Fv mutations against an Actinomycetota deazaflavin-dependent oxidoreductase

The target, a member of the nitroreductase family: MPMPKWWGHVNKRVFNPLTMALGKSPVLIHVGRVSGATYRTPLDAHPVDGGYLFILVYGSGSDWVRNVLAAGGARLRVDGREVELAAPRLLGEAEAFRALSEEVTRPPRLLRITEFLRMDLVTA

The starting Fv, with heavy (HC) and light (LC) variable domains: VH: EVQLVESGGGLVQPGGSLRLSCAASGFTVSDYAIHWVRKAPGKGLEWVARINLWQGSTRYADSVKGRFTISADTSKNTAYLQMNSLRAEDTAVYYCSRPLSTSQPALAYWGQGTLVTVSS VL: DIQMTQSPSSLSASVGDRVTITCRASQDIYIYLAWYQEKPGKAPKLLIYSATTLQSGVPSRFSGSRSGTDFTLTISSLQPEDFATYYCQQSKKSPLTFGQGTKVEIK

This is the structural model for those sequences.
């Protein structure tokens, strides 16, 4: 099954293994809800007021999302530092896009991504 | 290393045309938005235009709509600003710029600029 | 369009002074406010993004703050290399807009 030409651009922007390998993409550090093991998941993290917003390309049923919801948070390596995040909650498209800039690169409409996750920075 | 190098500036008469180039290295122009920002003598910074090849979209300031066209050539890793119907108020140093990341739109990378002078 | 009202337009200060520059957005831009430094003959330099986040390589004497649609750039102890023109810029919505600029001059 041949992929459309634009599909390579989607994977590059949403999941960029070269950017992760060079230490440029954020990495979510989360605890397995069953195993208790630590997992590292490269992803885009969009800074918002008091926290970070995540576009759920694979939906809220993905393992990292379920881990974060079960643990009540995660740690995030971003901008050369590690921050602690808490209060994970799902958002709909309307609330998410009110918070995001028009200039943030968005997934193509064809992917029909409608689920978003917000977490808050832990103060102190 | 991310670098942007502008070229194509010069002296042009009112009503004339000029094409600016923004040669990119250290990243692929199809992966990030490319912006043009200008600084006229005695004035502040003014955003001019942006192209995002990933999203297939362009945006322009009202002051240049219908006269300027932003484009890019991925085979040359270069963005362009075609400036038509130039006016004296278009005289400025023109910069191309790139956002910090796909999730952070602040303009972190800048070229050194190219001067456009529109004068009789 | 979102208008950015920056003040003051200029100020005079001495080395070691605390300098404060403000920007007000005409509508909510959330955290999408950046601060730039511009010196004659040089490209603008990003200092602060997301309203409060210090760009890599920028000295810690620079800081940004936000209260609603009011934003502040602070230089805690002015250094000789800080005499420049400073701009805020919103990146929430196109067209992207800059404040009018603040020229910081030696007293």
């Amino acid at each position: 099954m041949p992929m459309p030409k634009w599909w390579g651009h989607v994977n590059k922007r949403v999941f960029n293994p070269l950017t992760m390998a060079l230490g440029k993409s954020p990495v979510l550090i989360h605890v397995g809800r069953v195993s208790g093991a630590t997992y590292r998941t490269p992803l885009d993290a969009h800074p918002v007021d008091g926290g970070y917003l995540f576009i759920l390309v694979y939906g809220s049923g993905s393992d990292w999302v379920r881990n974060v919801l079960a643990a009540g948070g995660a740690r995030l390596r971003v901008d050369g530092r590690e921050v602690e995040l808490a209060a994970p909650r799902l958002l709909g498209e309307a609330e998410a896009f009110r918070a995001l800039s028009e200039e943030v690169t968005r997934p193509p409409r064809l992917l029909r991504i409608t689920e978003f996750l917000r977490m808050d920075l832990v103060t102190a | 290393e991310v670098q942007l190098v502008e070229s194509g500036g010069g002296l042009v008469q009112p009503g004339g045309s000029l094409r600016l180039s923004c040669a990119a290295s250290g990243f692929t122009v199809s992966d990030y938005a490319i912006h043009w920002v200008r600084k006229a003598p005695g004035k502040g910074l003014e955003w001019v235009a942006r192209i995002n090849l990933w999203q297939g979209s362009t945006r322009y300031a009202d002051s240049v709509k219908g006269r300027f066209t932003i484009s890019a050539d991925t085979s040359k890793n270069t963005a362009y600003l075609q400036m038509n119907s130039l006016r004296a108020e278009d005289t400025a140093v023109y910069y191309c710029s790139r956002p910090l990341s796909t999730s952070q739109p602040a303009l972190a990378y800048w070229g050194q600029g190219t001067l456009v002078t529109v004068s009789s | 369009d979102i208008q950015m009202t920056q003040s003051p337009s200029s100020l005079s200060a001495s080395v070691g002074d605390r300098v404060t520059i403000t920007c007000r957005a005409s509508q909510d831009i959330y955290i999408y406010l950046a601060w730039y430094q511009e010196k004659p003959g040089k490209a603008p330099k990003l200092l602060i993004y997301s309203a409060t986040t210090l760009q890599s390589g920028v000295p810690s004497r620079f800081s940004g703050s936000r209260s609603g649609t009011d934003f502040t750039l602070t230089i805690s102890s002015l250094q000789p290399e800080d005499f420049a023109t400073y701009y805020c810029q919103q990146s929430k919505k196109s067209p992207l807009t800059f404040g009018q600029g603040t020229k910081v001059e030696i007293k």

In the starting model, the HC met the target helix bearing His9, Lys12 and Arg13, along with His46 and the stretch from Glu103 to Pro108. The LC covered target Pro47 to Asp49, Asp79, and Arg98 to Glu103. Binder residues are marked HC or LC, unmarked residues belong to the target, and numbering is sequential along each chain. All structures and effects on binding were computed, not measured, and may be mistaken. Each variant was compared with the best design so far, the parent sequence.

1. LC Y32W with LC Y49D was computed to be neutral, so the starting Fv remained the parent sequence. LC Trp32 still lay against Leu100 and Ser101, added Pro47, and hydrogen-bonded to the backbone of Ala99 instead of Ser101. LC Asp49 lost the tyrosine's bond to Asp79. The Fv shifted, gaining contact with Val104 but losing the Lys12 salt bridge, so gains may have offset losses.

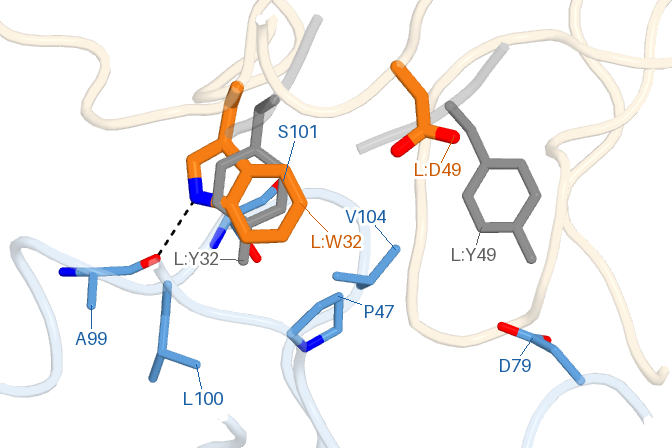
LC Y32W and Y49D near target Pro47, Asp79 and Ala99 to Ser101, with old side chains gray, new ones orange and target residues blue. Only one of the repeated predictions is pictured each time, with dashes for its possible hydrogen bonds; the discussion ignores those that don't recur across predictions.

2. HC S30D with LC I31L made no appreciable predicted difference. HC Asp30 traded a backbone hydrogen bond to Arg13 for one to His9 and paired with Lys5. LC Leu31 kept Val48 and Asp49 but gave up Pro47.

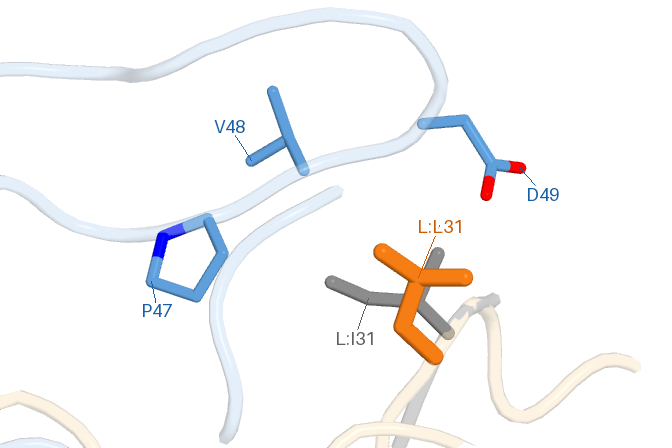
LC I31L beside target Pro47, Val48 and Asp49.

3. Combining HC R50K, LC S91R and LC K92S was computed to be strongly unfavorable. In the parent sequence, HC Arg50 formed a salt bridge with Glu103, LC Ser91 bonded to Ser101, and LC Lys92 bonded to the backbone of Arg98, Leu100 and Glu102. The variant could not be placed reliably, leaving the responsible mutation unknown.

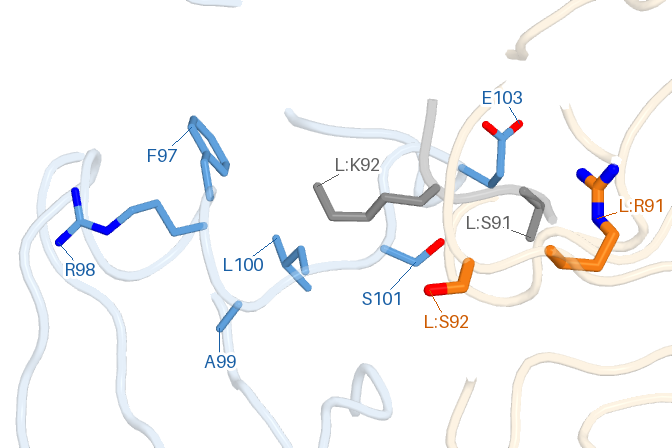
LC K92S and S91R with target Phe97 to Ser101 and Glu103.

4. HC D31K, R50Y and S103A were together computed to be highly unfavorable, and no dependable complex emerged. The original residues had contacted Lys12 and Arg13, Glu103, and His46, respectively. Removing charge pairs while placing lysine near a basic helix was a plausible cause.

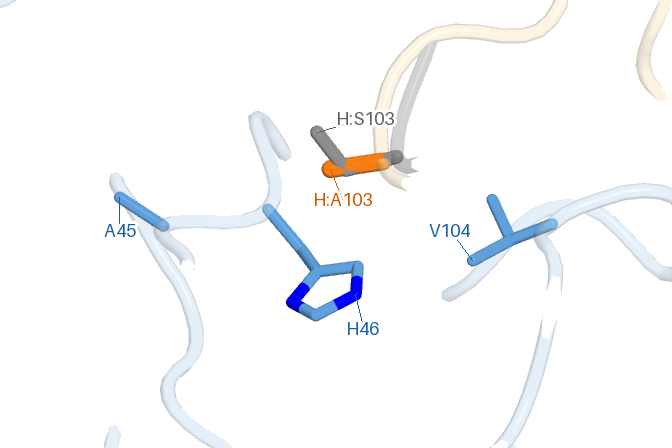
HC S103A with target Ala45, His46 and Val104.

5. The variant with HC Y32K, W54Q and Q55W was predicted to match the parent sequence. HC Gln54 only grazed Thr105, whereas tryptophan had spanned His9, Val10, Arg13, Thr105 and Pro108. HC Trp55 took over the bond to the Arg106 backbone, perhaps compensating. HC Lys32 found no lasting partner, and the Lys12 salt bridge disappeared.

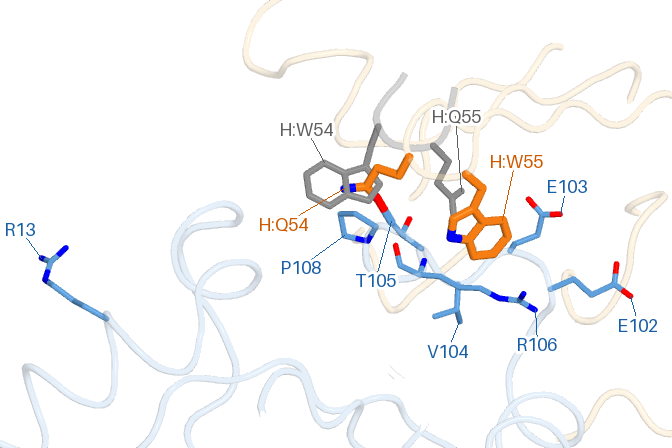
HC W54Q and Q55W near target Arg13, Thr105, Arg106 and Pro108.

6. For HC S30L, W54Q and S103H, the computed effect was neutral. HC Leu30 lost the bond to Arg13 and HC Gln54 retained only Thr105, while HC His103 reached Pro47 as well as His46. The broad tryptophan contact therefore appeared dispensable.

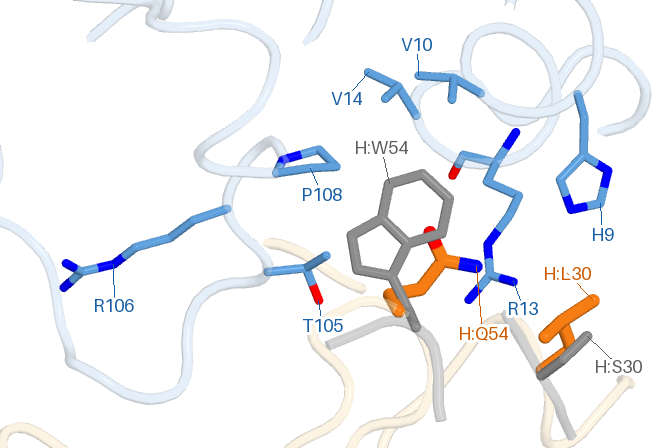
HC W54Q and S30L near target His9, Arg13, Thr105 and Pro108.

7. HC T102S with LC K93Q and L96Y left the prediction essentially unchanged. HC Ser102 bonded to Arg13 in place of Thr105. LC Tyr96 added a hydrogen bond to Glu103 that leucine's side chain could not offer, but LC Gln93 largely withdrew from Glu102.

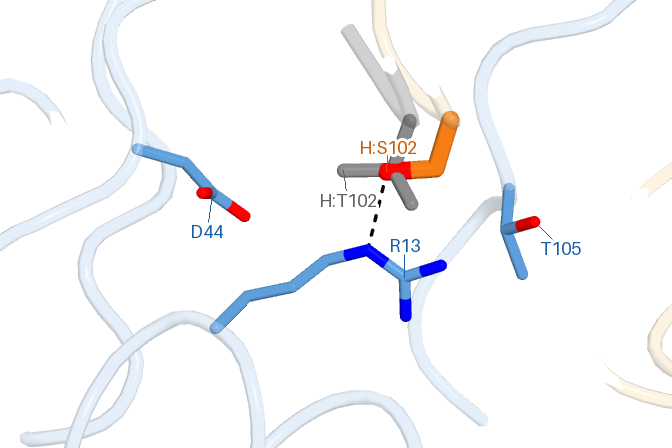
HC T102S with target Arg13, Asp44 and Thr105.

8. HC P105N with LC Y30Q and I31Y was computed to be unfavorable. HC Asn105 kept Glu103 and gained a bond to Ser101, and LC Gln30 moved from Arg98 and Ala99 to Asp49. LC Tyr31 lost isoleucine's fit against Pro47 to Asp49, LC Asp28 approached the like-charged Asp49, and the Lys12 salt bridge broke. Any of these may have outweighed the new bond.

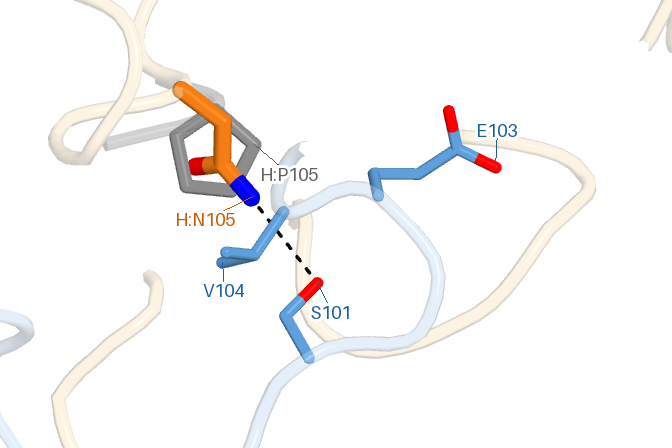
HC P105N beside target Ser101, Glu103 and Val104.

9. Pairing HC S30D with LC S91P was computed to be neutral. The positions kept their hydrogen bonds to Arg13 and Ser101, respectively. Both bonds used the binder's backbone, which probably explained the tolerance.

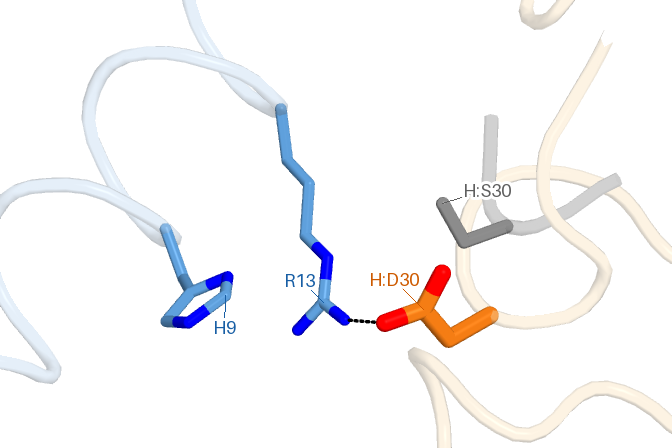
HC S30D near target His9 and Arg13.

10. HC Y32I and S103F with LC K92S gave a strongly unfavorable prediction and no trustworthy binding geometry. HC Tyr32 had only brushed Arg13, and HC Ser103 had rested on His46. Sharing LC K92S with variant 3 cast suspicion on the loss of lysine's bonds to the target backbone, although crowding by phenylalanine was also possible.

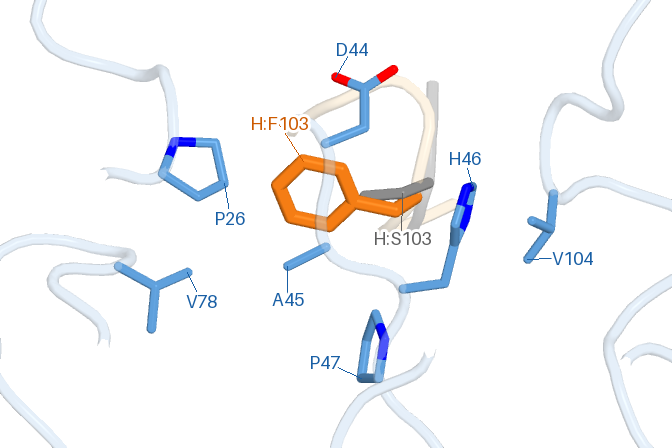
HC S103F with target Asp44 to Pro47, Val78 and Val104.

11. HC S103D with LC S91V was computed to be unfavorable. LC Val91 preserved the backbone bond to Ser101. HC Asp103 still touched His46 but brought a carboxylate close to Asp44, while LC Asp28 neared Asp49. Charge repulsion was a likely contributor.

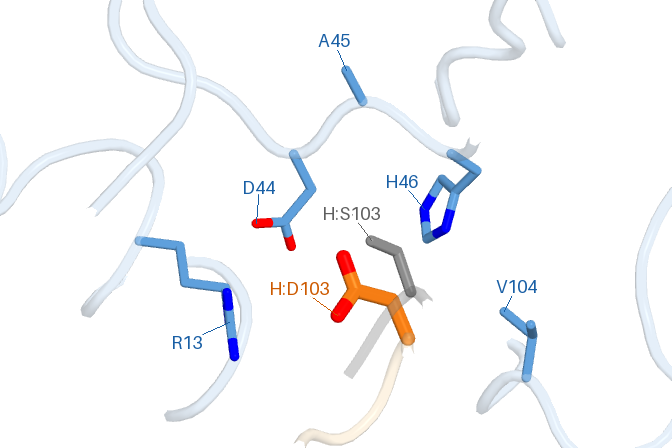
HC S103D near target Asp44, Ala45 and His46.

12. With HC D31E, LC I31S and LC T53K, predicted binding stayed level. HC Glu31 lost Lys12 and Arg13 despite keeping its charge, and the small LC Ser31 gave up most of isoleucine's packing. A new salt bridge from LC Lys53 to Asp79 may have balanced these losses.

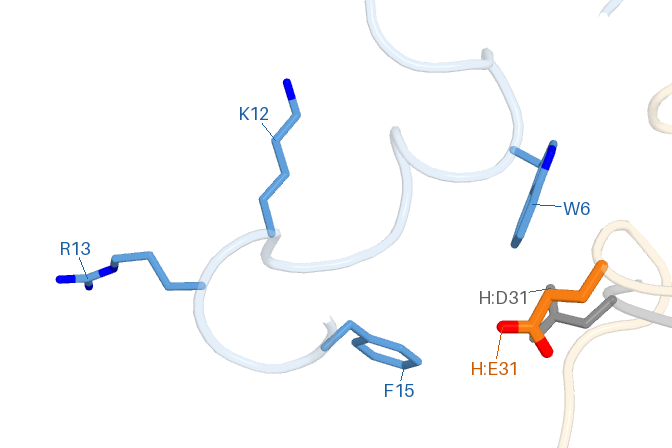
HC D31E with target Trp6, Lys12 and Arg13.

13. HC S30T, T102V and S103K came out neutral in the computation. HC Thr30 and HC Val102 kept their backbone bonds to Arg13 and Thr105. HC Lys103 paired with Asp44 and bonded to the Ala45 backbone. The contacts did not explain why this complementarity brought no gain.

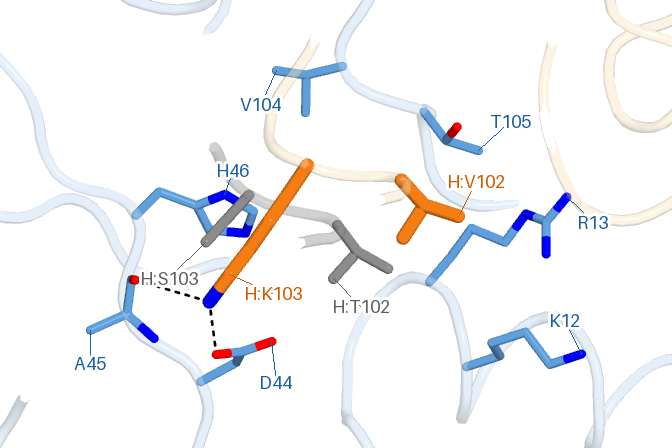
HC T102V and S103K near target Arg13, Asp44, Ala45 and Thr105.

14. HC T28S and W54V with LC Y30Q were computed to be favorable, and this variant became the parent sequence. HC Ser28 lost a marginal contact with Lys12, HC Val54 kept only Thr105 and Pro108, and LC Gln30 exchanged Arg98 and Ala99 for Asp49. The Lys12 salt bridge also went. These changes, mostly losses, did not account for the improvement.

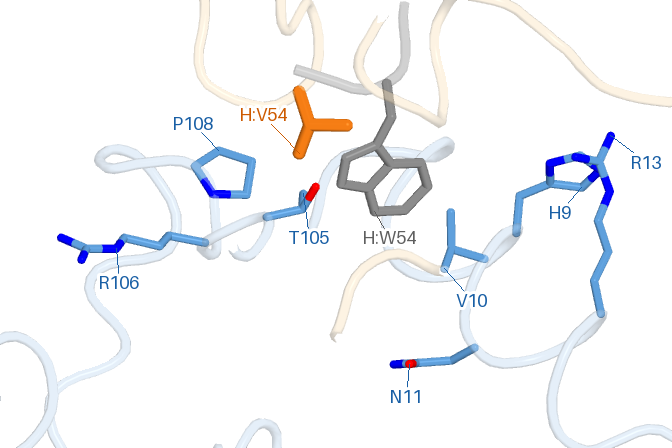
HC W54V with target His9, Arg13, Thr105 and Pro108.

15. Adding HC Q55D and S103T was computed to be favorable, and both were carried forward. HC Thr103 extended serine's His46 contact to Asp44 and Ala45 and bonded to the Ala45 backbone, suggesting a good fit for its methyl and hydroxyl groups. HC Asp55 kept Thr105 but left Arg106. HC Asp31 regained Lys12 and HC Val54 reached Trp6 and His9, while HC Thr102 released Thr105 and LC Tyr32 lost its bond to Ser101. Neither mutation was tested alone.

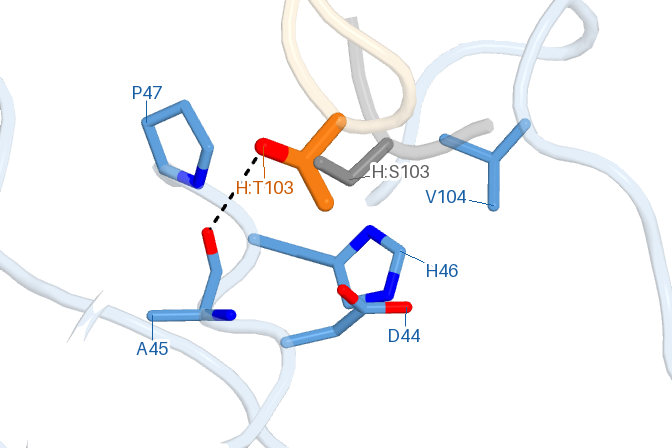
HC S103T beside target Asp44, Ala45 and His46.

16. LC I31L with LC Y32G was computed to be strongly unfavorable and was dropped. LC Gly32 lost tyrosine's packing against Leu100 and Ser101 and its bonds to the Pro47 and Ala99 backbone. LC Leu31 again lost Pro47, and HC contacts loosened too. Because LC I31L had been tolerated in variant 2, removing the aromatic ring was the likelier cause.

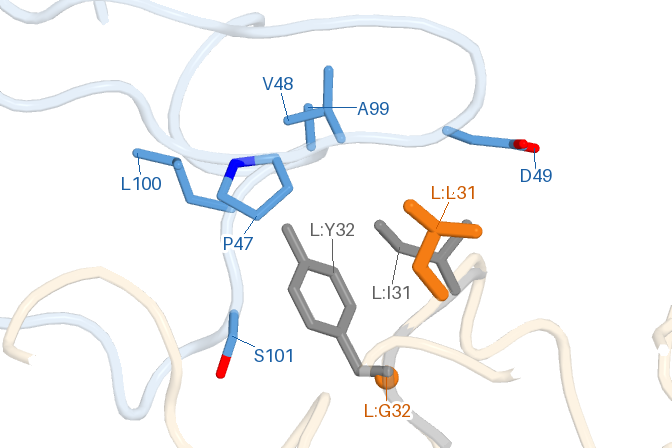
LC I31L and Y32G near target Pro47 to Asp49 and Ala99 to Ser101.

17. HC V54Q and T102V with LC T53L had little computed effect, and the parent sequence stood. HC Gln54 kept His9 but lost Trp6 and Thr105. HC Val102 lay against Arg13 without threonine's hydrogen bond, and LC Leu53 remained at the fringe of Arg81.

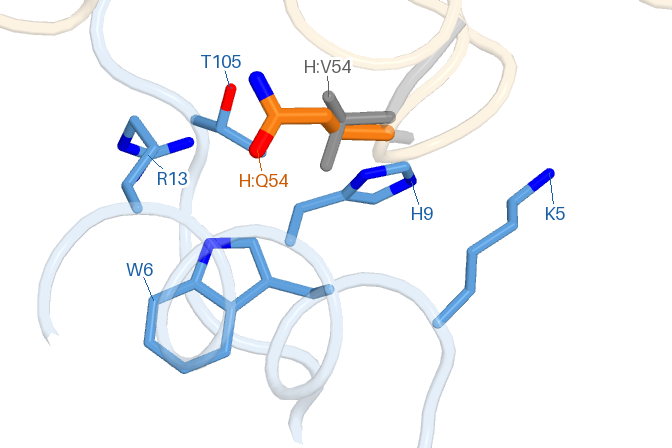
HC V54Q with target Trp6, His9 and Thr105.

The best design was variant 15, carrying HC T28S, W54V, Q55D and S103T with LC Y30Q. It was computed to be far more favorable than the start, with a confidently modelled interface.

Its sequence: VH: EVQLVESGGGLVQPGGSLRLSCAASGFSVSDYAIHWVRKAPGKGLEWVARINLVDGSTRYADSVKGRFTISADTSKNTAYLQMNSLRAEDTAVYYCSRPLSTTQPALAYWGQGTLVTVSS VL: DIQMTQSPSSLSASVGDRVTITCRASQDIQIYLAWYQEKPGKAPKLLIYSATTLQSGVPSRFSGSRSGTDFTLTISSLQPEDFATYYCQQSKKSPLTFGQGTKVEIK

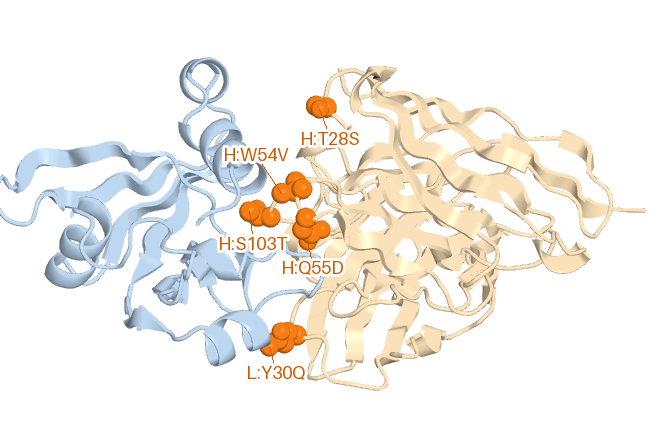
The final complex, with the target pale blue, the binder pale orange and side chains that differ from the start as orange spheres.

Overall, the predictions favored an aromatic residue at LC 32 against Leu100 and Ser101, lysine at LC 92 along the neighboring target backbone, and arginine at HC 50 opposite Glu103. All these preferences were inferred from combined mutations. LC Ile31 fitted Pro47 to Asp49, flanked by LC Arg66 pairing with Asp49 and LC Tyr49 bonding to Asp79.

The favored design placed threonine at HC 103 against Asp44 to His46, though histidine and lysine were tolerated there. HC 54 needed no large ring, and the salt bridge from HC Asp31 to Lys12 appeared optional. The predictions argued against variants that stripped the ring from LC 32, shortened LC Lys92 to serine, replaced HC Arg50, put tyrosine at LC 31, or placed aspartate or phenylalanine at HC 103.